# Substitutions in a minibinder against SixA

The target is the phosphohistidine phosphatase SixA from Pseudomonas.

Target sequence: MTLWLLRHGEAEPRSEGDEFRPLTDRGRTEVRRSAERLLGQRIDVIYASPYVRAQQTAELVRGVLGHKEPIVTLPWITPDDDVIKAIDLLDDLSGSNILLTTHNPFVSYLAGLLVHGNLQQPLSMATGSLATLEGEMRIAGAMELVELFHP

Starting binder sequence: MKSAEEVLEALKPYLTEAEAAQLEKDKSDFEYAYENFFKEKPNGTVEELLEKLLRQFIVVANRREALRAVLREAAQ

Backbone model:
């Protein structure tokens, strides 16, 4: 099974609250570049954090891919959520080949946990970065990093 | 406290070219986190801010404490 981890694109530095910061024009360009790397891939479900920038990122990907199903919101993949708790839920998500649209530091530590089985080797991800993980289960240390793309 | 931009520039000489390039791509998120930390967490500490910035933007396990010291000095 394939797990794609996508960090949202560049977002505006100012807003009435962090959860409402929208993507910049550069952020949208970053996301389109990363979405193009997904063309031809089978993605069963696109998941995203409830934060505006993650939702916008996921919708841009959905649009580029022509994905028919709506984005599925996960409230436990926000920037400061606990990756240890999140990983207990991750393997039970619907779909064999799924995309998670989320944030640093969450995405960096989740990727490291899935690949290395510990929190000491987070994966360095910039805005719009796309990590491709493969494995039989979405559990700690059970996945291989196949590709890391920086747009 | 110094501005987010001043802190970013002070940090770059202690980073590899690749690390500095990634931090520059993260500029907007860094600026938000730095400039809004105490608004969002009025009882927060400088050490909590530094930990947040290191976890989110400076993903280098073997140099994290050294970079924390640089970041602390730069933010003053």
């Amino acid at each position: 099974m394939t797990l794609w981890l996508l960090r949202h694109g560049e977002a505006e530095p100012r807003s009435e609250g962090d959860e409402f910061r929208p993507l910049t024009d550069r952020g949208r360009t970053e996301v389109r570049r990363s979405a193009e790397r997904l063309l031809g891939q089978r993605i069963d479900v696109i998941y995203a954090s409830p934060y505006v920038r993650a939702q916008q990122t996921a919708e841009l990907v959905r649009g580029v891919l022509g994905h028919k199903e709506p984005i599925v919101t996960l409230p436990w993949i926000t920037p400061d959520d606990d990756v240890i708790k999140a990983i207990d839920l991750l393997d039970d998500l619907s779909g064999s080949n799924i995309l998670l649209t989320t944030h640093n530091p969450f995405v960096s530590y989740l990727a490291g946990l899935l690949v290395h089985g510990n929190l000491q080797q987070p994966l360095s991800m910039a805005t719009g970065s796309l990590a491709t993980l493969e494995g039989e289960m979405r559990i700690a240390g059970a996945m291989e990093l196949v590709e890391l793309f920086h747009p | 406290m110094k501005s987010a931009e001043e802190v970013l520039e002070a940090l770059k000489p202690y980073l590899t070219e690749a690390e500095a390039a990634q931090l520059e791509k993260d500029k907007s998120d860094f600026e938000y986190a730095y400039e809004n930390f105490f608004k969002e967490k009025p009882n927060g500490t400088v050490e909590e801010l530094l930990e947040k910035l290191l976890r989110q933007f400076i993903v280098v396990a073997n140099r994290r404490e050294a970079l924390r010291a640089v970041l602390r000095e730069a933010a003053q």

All structures and effects on binding described here are computed estimates, presumably reasonable but never measured.

## R55W

The prediction for R55W is reduced affinity relative to the template, meaning the best design so far, which here is the starting sequence. Arg55, in the binder's third helix, rests against the target's Pro105 and Tyr109. With tryptophan there, the binder cannot be placed reliably on the target. The rigid indole may not fit where a flexible arginine does, but there are no dependable new contacts to confirm this.

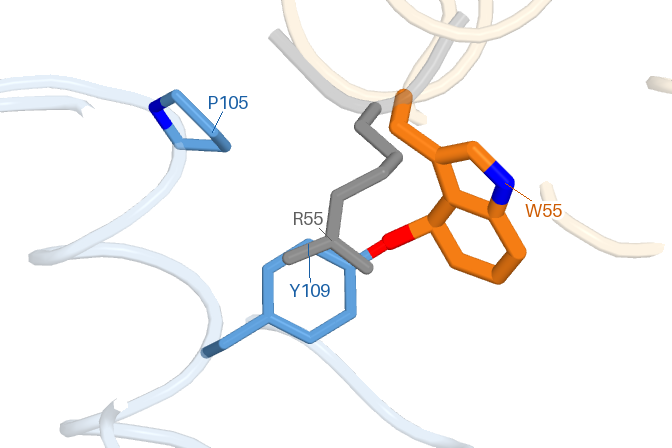
R55W beside target Pro105 and Tyr109, with the old side chain in gray, the new one in orange and the target's residues in blue. Dashes in these pictures mark polar contacts in a single prediction; the discussion ignores those that don't recur across predictions.

## K25M, D29E and E31A

The design carrying K25M, D29E and E31A is predicted to have lower affinity. All three positions lie in the binder's second helix. In the template, Lys25 touches target Ala126 and hydrogen-bonds to the backbone of target Pro151, Asp29 forms salt bridges with target Arg7 and Arg21, and Glu31 grazes target Pro13. The new design has no well-defined binding mode, and the loss cannot be assigned to any one substitution.

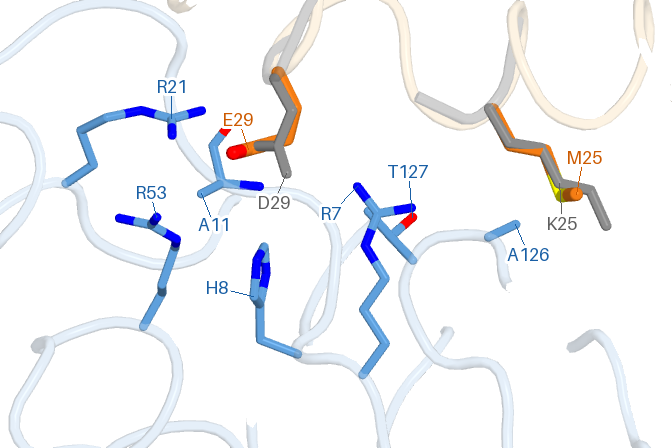
K25M and D29E laid onto the template's pose, near target Arg7, Arg21 and Ala126.

## K25R

For the K25R design, predicted affinity improves greatly. Arginine keeps the lysine's positive charge and its contact with target Ala126, though not the hydrogen bond to target Pro151. Elsewhere, binder Tyr32 gains contact with target Gly17, and binder Ile58 settles against target Tyr109 and Pro122. Binder Gln22, Lys52 and Arg55 lose their respective links to target Ser124, Asp80 and Pro105.

The contacts at position 25 do not explain the gain, which may come from a reseating of the binder that improves nonpolar packing. K25R is carried into the template.

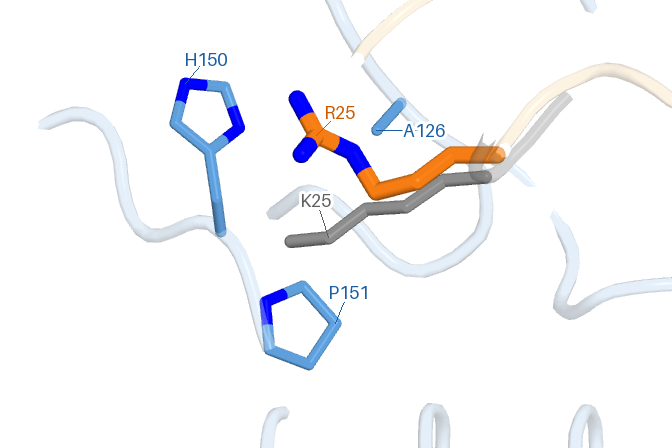
K25R with target Ala126, His150 and Pro151.

## Q56E

With Q56E, the binder is expected to hold the target about as tightly as the template does. Gln56, in the binder's third helix, only brushes target Asn104 and Pro105, whereas glutamate lies more fully against them. Binder Ile58 also gains contact with target Ser108, but binder Arg25, Ser28 and Tyr32 lose contacts with target Ala126, Arg21 and Gly17, respectively. The gains and losses plausibly cancel, and the template keeps Gln56.

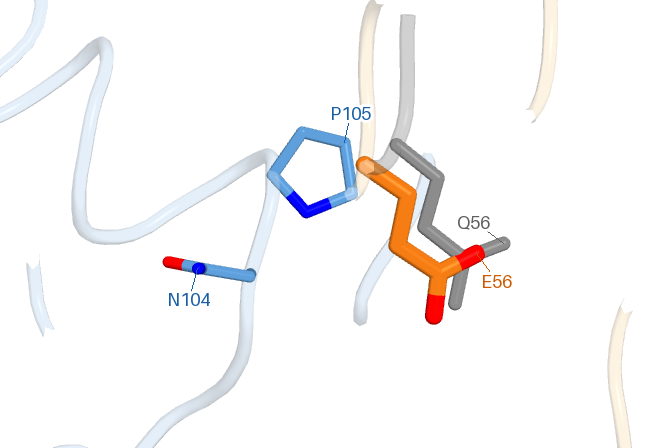
Q56E beside target Asn104 and Pro105.

## D26Y

D26Y is predicted to render the binder far less potent at binding the target. Asp26, in the binder's second helix, forms a salt bridge with target Arg7. Tyrosine replaces that small anion with a large neutral ring, and no trustworthy arrangement of the complex emerges. Lost charge pairing and crowding are both likely causes, and the substitution is dropped.

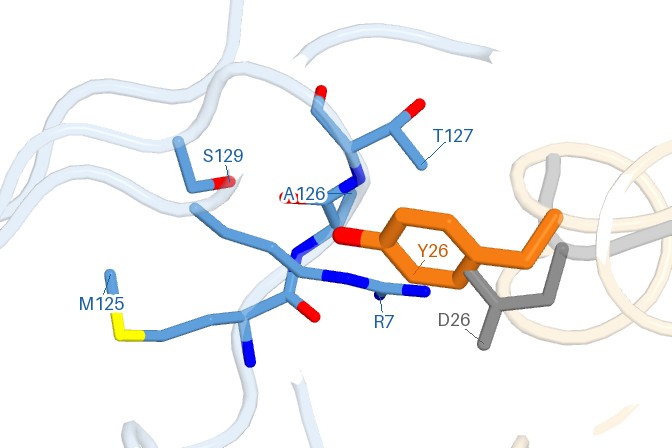
D26Y superimposed on the template's pose, with target Arg7, Met125, Ala126, Thr127 and Ser129.

## D29S, E31L and Y32I

Modeling suggests that, upon D29S, E31L and Y32I, the binder loses much of its affinity. In the template, binder Asp29 pairs with target Arg7 and Arg21, and binder Glu31 with target Arg14. Tyr32, on the same helix, lies against target Pro13, Gly17, Asp18 and Arg21 and hydrogen-bonds to the Asp18 backbone.

The altered binder finds no dependable position. Removing the acids and the aromatic ring together probably leaves little to complement this arginine-rich surface, although their separate contributions are unknown.

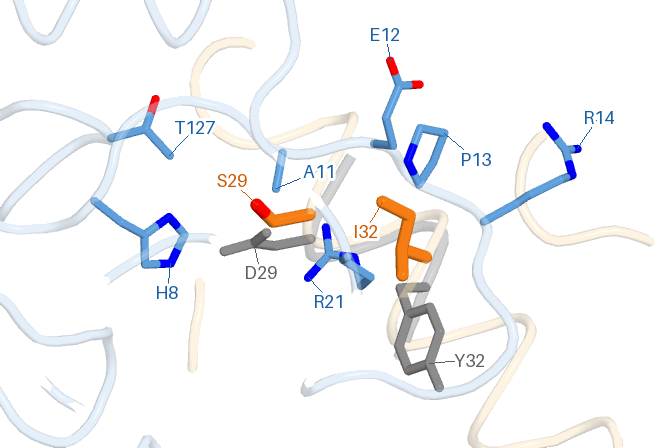
Y32I and D29S laid onto the template's pose, near target Pro13, Arg14 and Arg21.

## Q22L, Y32H and R55A

The prediction for Q22L, Y32H and R55A together is a large reduction in affinity. In the template, Gln22 of the binder's second helix touches target Ala126, and binder Arg55 forms a salt bridge with target Asp80. Alanine cannot make that bridge, and histidine offers the surface around target Pro13 a smaller, more polar ring than Tyr32 does. Either could matter, as could the leucine, but the new complex is too uncertain for its contacts to be read.

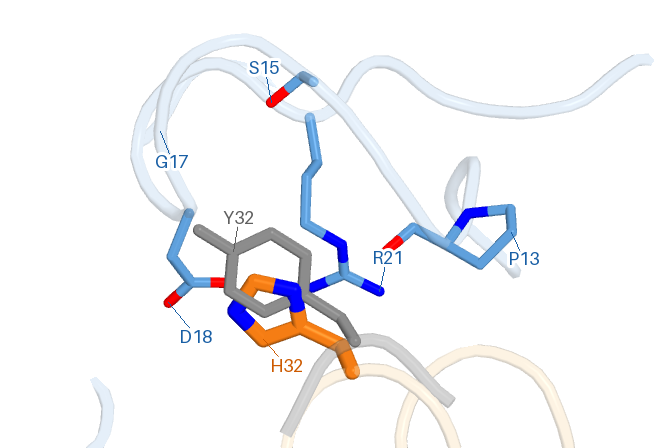
Y32H among target Pro13, Ser15, Gly17, Asp18 and Arg21.

## R25F, Y32F and I58R

The design combining R25F, Y32F and I58R is computed to have much lower affinity. Binder Phe25 still touches target Ala126. Binder Phe32 keeps the tyrosine's packing and adds target Ser15 but, lacking a hydroxyl, loses the hydrogen bond to the backbone of target Asp18. In the loop after the binder's third helix, Arg58 retains contact with target Tyr109 and gives up target Pro122.

New polar links, from binder Gln22 to target Ser124 and from binder Glu35 to target Arg14, apparently do not compensate. No single cause is isolated, and the template stands.

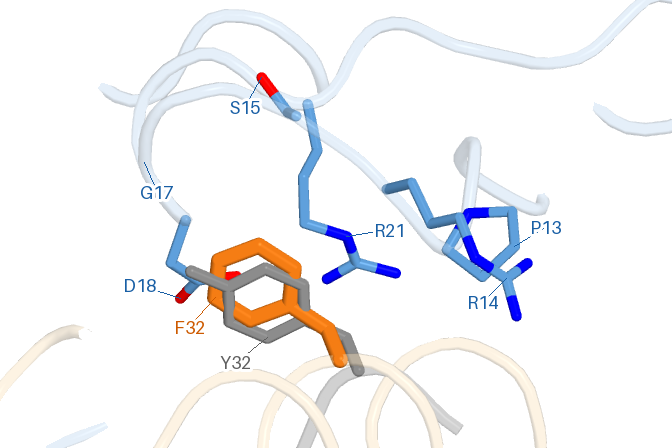
Y32F with target Pro13, Ser15, Asp18 and Arg21.

## D26G

For the D26G design, predicted affinity declines. Glycine loses the salt bridge to target Arg7 and makes no lasting contact of its own. Binder Gln22 and Arg25 also leave target Ala126, while binder Gln56 and Ile58 gain contacts with target Asn104 and Ser124, respectively.

Because glycine cannot crowd the site, this result suggests that the carboxylate itself is valuable, though glycine may also loosen the helix. The larger loss with tyrosine would fit an added penalty for bulk. Asp26 stays in the template.

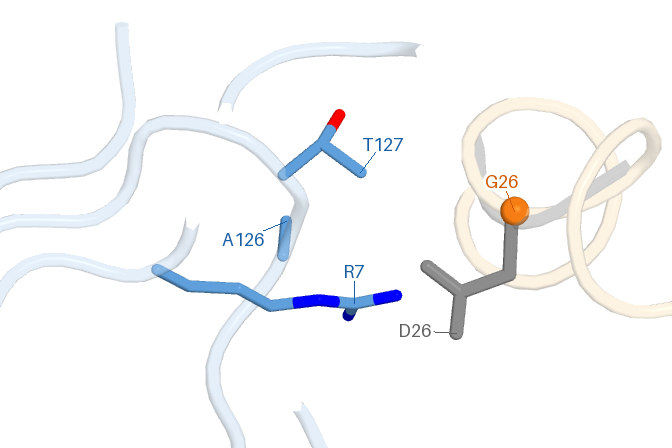
D26G near target Arg7, Ala126 and Thr127.

## Y32E, R55K and I58L

With Y32E, R55K and I58L, the binder is expected to hold the target far more loosely. Binder Glu32 gains a salt bridge to target Arg14, but gives up the ring's contacts with target Pro13 and Gly17 and brings a negative charge close to target Asp18. Binder Lys55 touches target Tyr109 instead of pairing with target Asp80, and binder Leu58 fails to keep the isoleucine's hold on target Tyr109 and Pro122. Repulsion and lost packing may both contribute, and none of the substitutions is kept.

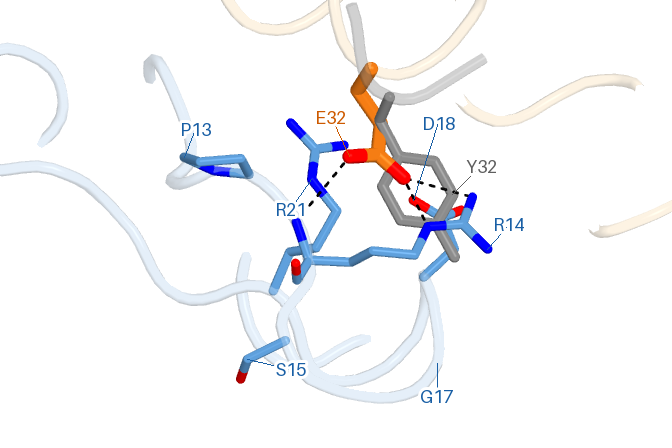
Y32E beside target Pro13, Arg14, Asp18 and Arg21.

## I58P

I58P is predicted to make the binder more potent at binding the target. Where isoleucine rests on target Tyr109 and Pro122, proline merely skims target Asn104 and Ser108, so its own contacts hardly explain the result. Nearby, however, binder Gln56 closes onto target Asn104 with a backbone hydrogen bond. Binder Gln22 gains a hydrogen bond to target Ser124, while it and binder Arg25 leave target Ala126.

Proline restricts the backbone and may hold this loop in a shape that presents its neighbors well. I58P joins K25R in the template.

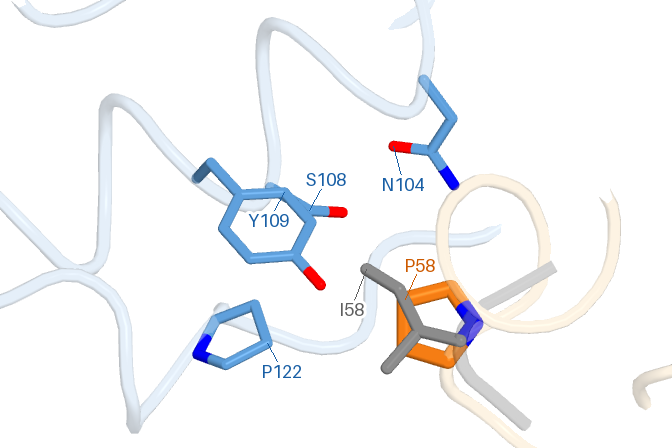
I58P with target Asn104, Ser108, Tyr109 and Pro122.

## S28A, Y32F and Q56R

Modeling suggests that S28A, Y32F and Q56R together cost the binder a great deal of affinity. Ala28, in the binder's second helix, keeps contact with target Pro13 and makes a backbone hydrogen bond to target Arg21, but loses the serine's bond to the backbone of target Ala11. Binder Phe32 again packs without bonding to target Asp18. Binder Arg56 leaves target Asn104 and Pro105 for salt bridges with target Asp18 and Asp80.

The new ion pairs seem not to repay the lost hydrogen bonds, though the three effects cannot be separated. The template is unchanged.

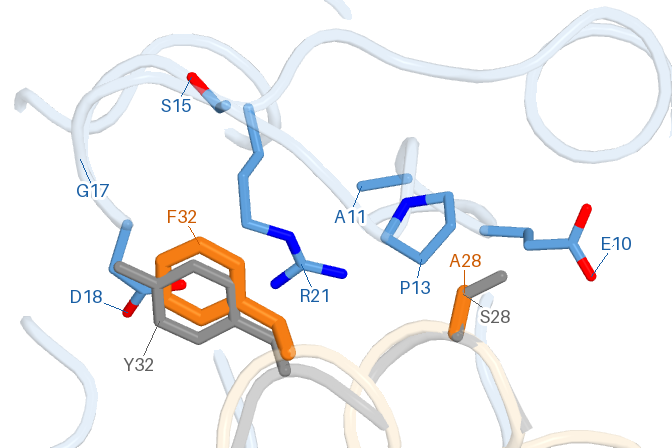
Y32F and S28A near target Ala11, Pro13, Asp18 and Arg21.

## D29E, E31A and Q56E

The prediction for D29E, E31A and Q56E is enhanced affinity. Binder Glu29 keeps the salt bridge to target Arg21, loses that to target Arg7 and reaches target Thr127. Binder Ala31 gives up target Pro13 and Arg14, while binder Glu56 preserves the backbone hydrogen bond to target Asn104. Contacts shift along the second helix: binder Arg25 meets target His150, binder Asp26 meets target Ala126, binder Ser28 bonds to target Glu10 instead of Ala11, and binder Tyr32 releases target Asp18.

The longer acid at position 29 may let the helix sit differently, but no design isolates it. D29E and E31A fare worse alongside K25M in the starting sequence, so context appears to matter. All three substitutions enter the template.

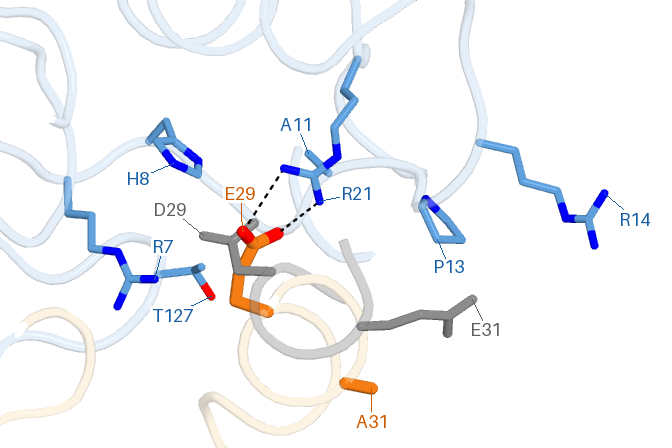
D29E and E31A with target Arg7, Pro13, Arg14, Arg21 and Thr127.

## Q22L, R25S and E56Q

The design carrying Q22L, R25S and E56Q is computed to have higher affinity. Binder Leu22 exchanges the glutamine's hydrogen bonding with target Ser124 for packing against target Ser124, Ala126 and His150. Binder Ser25 loses the arginine's bonds to the backbone of target His150 and Pro151 and makes only glancing contacts. Binder position 56 returns to glutamine with its hold on target Asn104 intact.

Burial of the leucine is a plausible source of the gain, but it is not tested alone, and Q22L also appears in the much weaker design with Y32H and R55A. The new design becomes the template.

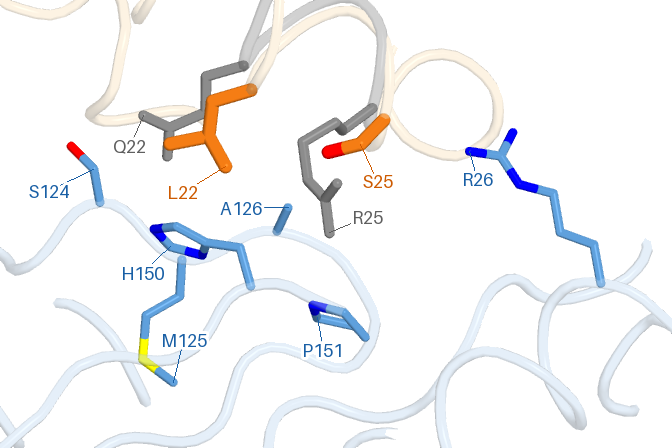
Q22L and R25S beside target Ser124, Ala126, His150 and Pro151.

## F57M

For the F57M design, predicted affinity declines sharply. Phe57, in the binder's loop, has only a faint contact with target Arg7, and methionine has no persistent contact at all, while binder Tyr32 regains target Asp18. These small changes do not account for so large a loss. The ring may support the binder's own structure next to Gln56 and Pro58, and the template retains it.

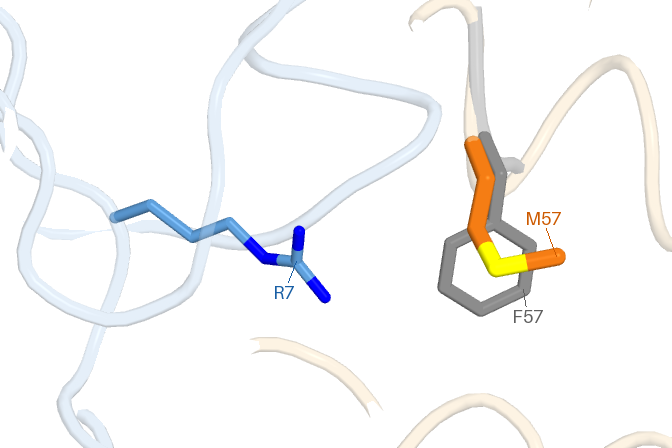
F57M near target Arg7.

## D26W

With D26W, the binder is expected to bind much more loosely. The template's Asp26 both pairs with target Arg7 and touches target Ala126, whereas the tryptophan design cannot be positioned with any certainty. Taken with the tyrosine and glycine results, this points to a site suited to a compact acid, where adding bulk seems to cost more than removing the side chain.

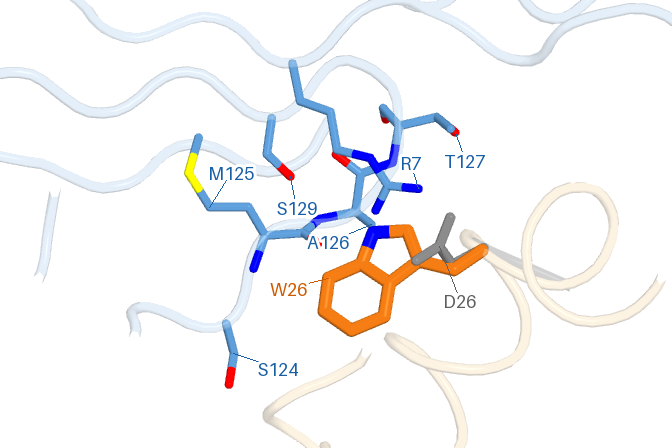
D26W overlaid on the template's pose, with target Arg7, Met125, Ala126 and Thr127.

## L22Y

L22Y is predicted to leave the binder far less potent at binding the target. Tyrosine keeps contact with target Ser124 and Ala126, trades target His150 for Met125, and hydrogen-bonds to the target backbone at Met125 and Ala126. Meanwhile binder Asp26 leaves target Ala126, and binder Ser28 and Val59 lose their hydrogen bonds to target Glu10 and Ser124, respectively. The larger ring may win its local contacts by displacing other parts of the interface, and Leu22 is kept.

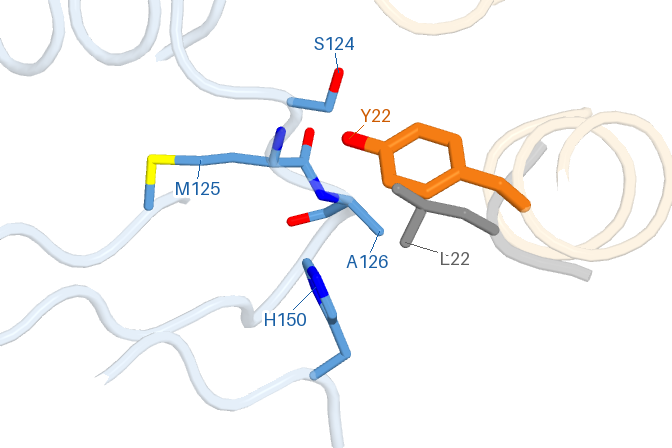
L22Y among target Ser124, Met125, Ala126 and His150.

## The resulting binder

The best design overall is the template reached with Q22L, R25S and E56Q. It differs from the start by Q22L, K25S, D29E, E31A and I58P, and it is predicted to bind far better, through a confidently modeled interface.

Final binder sequence: MKSAEEVLEALKPYLTEAEAALLESDKSEFAYAYENFFKEKPNGTVEELLEKLLRQFPVVANRREALRAVLREAAQ

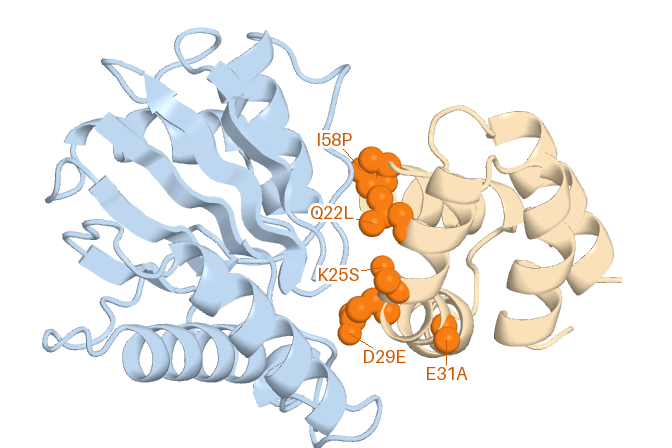
The whole final complex, with the target in pale blue, the binder in pale orange and the side chains that differ from the start as orange spheres.

## What SixA asks of a binder

The predictions favor a second helix that presents acids to the target's arginines, with a short Asp26 for target Arg7 and Glu29 for target Arg21. Around them, they favor a medium-sized nonpolar Leu22 against target Ser124, Ala126 and His150, a small hydrogen-bonding Ser28 near target Glu10, and Tyr32 against target Pro13 and Arg21. Every design that replaces this tyrosine fares far worse, although each carries other substitutions too. Binder positions 25 and 31 can be small in the final context.

At the end of the binder's third helix and in the following loop, the favored arrangement has Arg55 on target Pro105, glutamine or glutamate at 56 against target Asn104, an aromatic Phe57, a rigid Pro58 by target Ser108 and Pro122, and Val59 making a backbone hydrogen bond to target Ser124.

On the binder, the predictions argue against glycine or large rings at 26, tyrosine at 22, tryptophan at 55 and methionine at 57. They also caution against accepting a new salt bridge or hydrogen bond at the expense of contacts that seat the rest of the binder.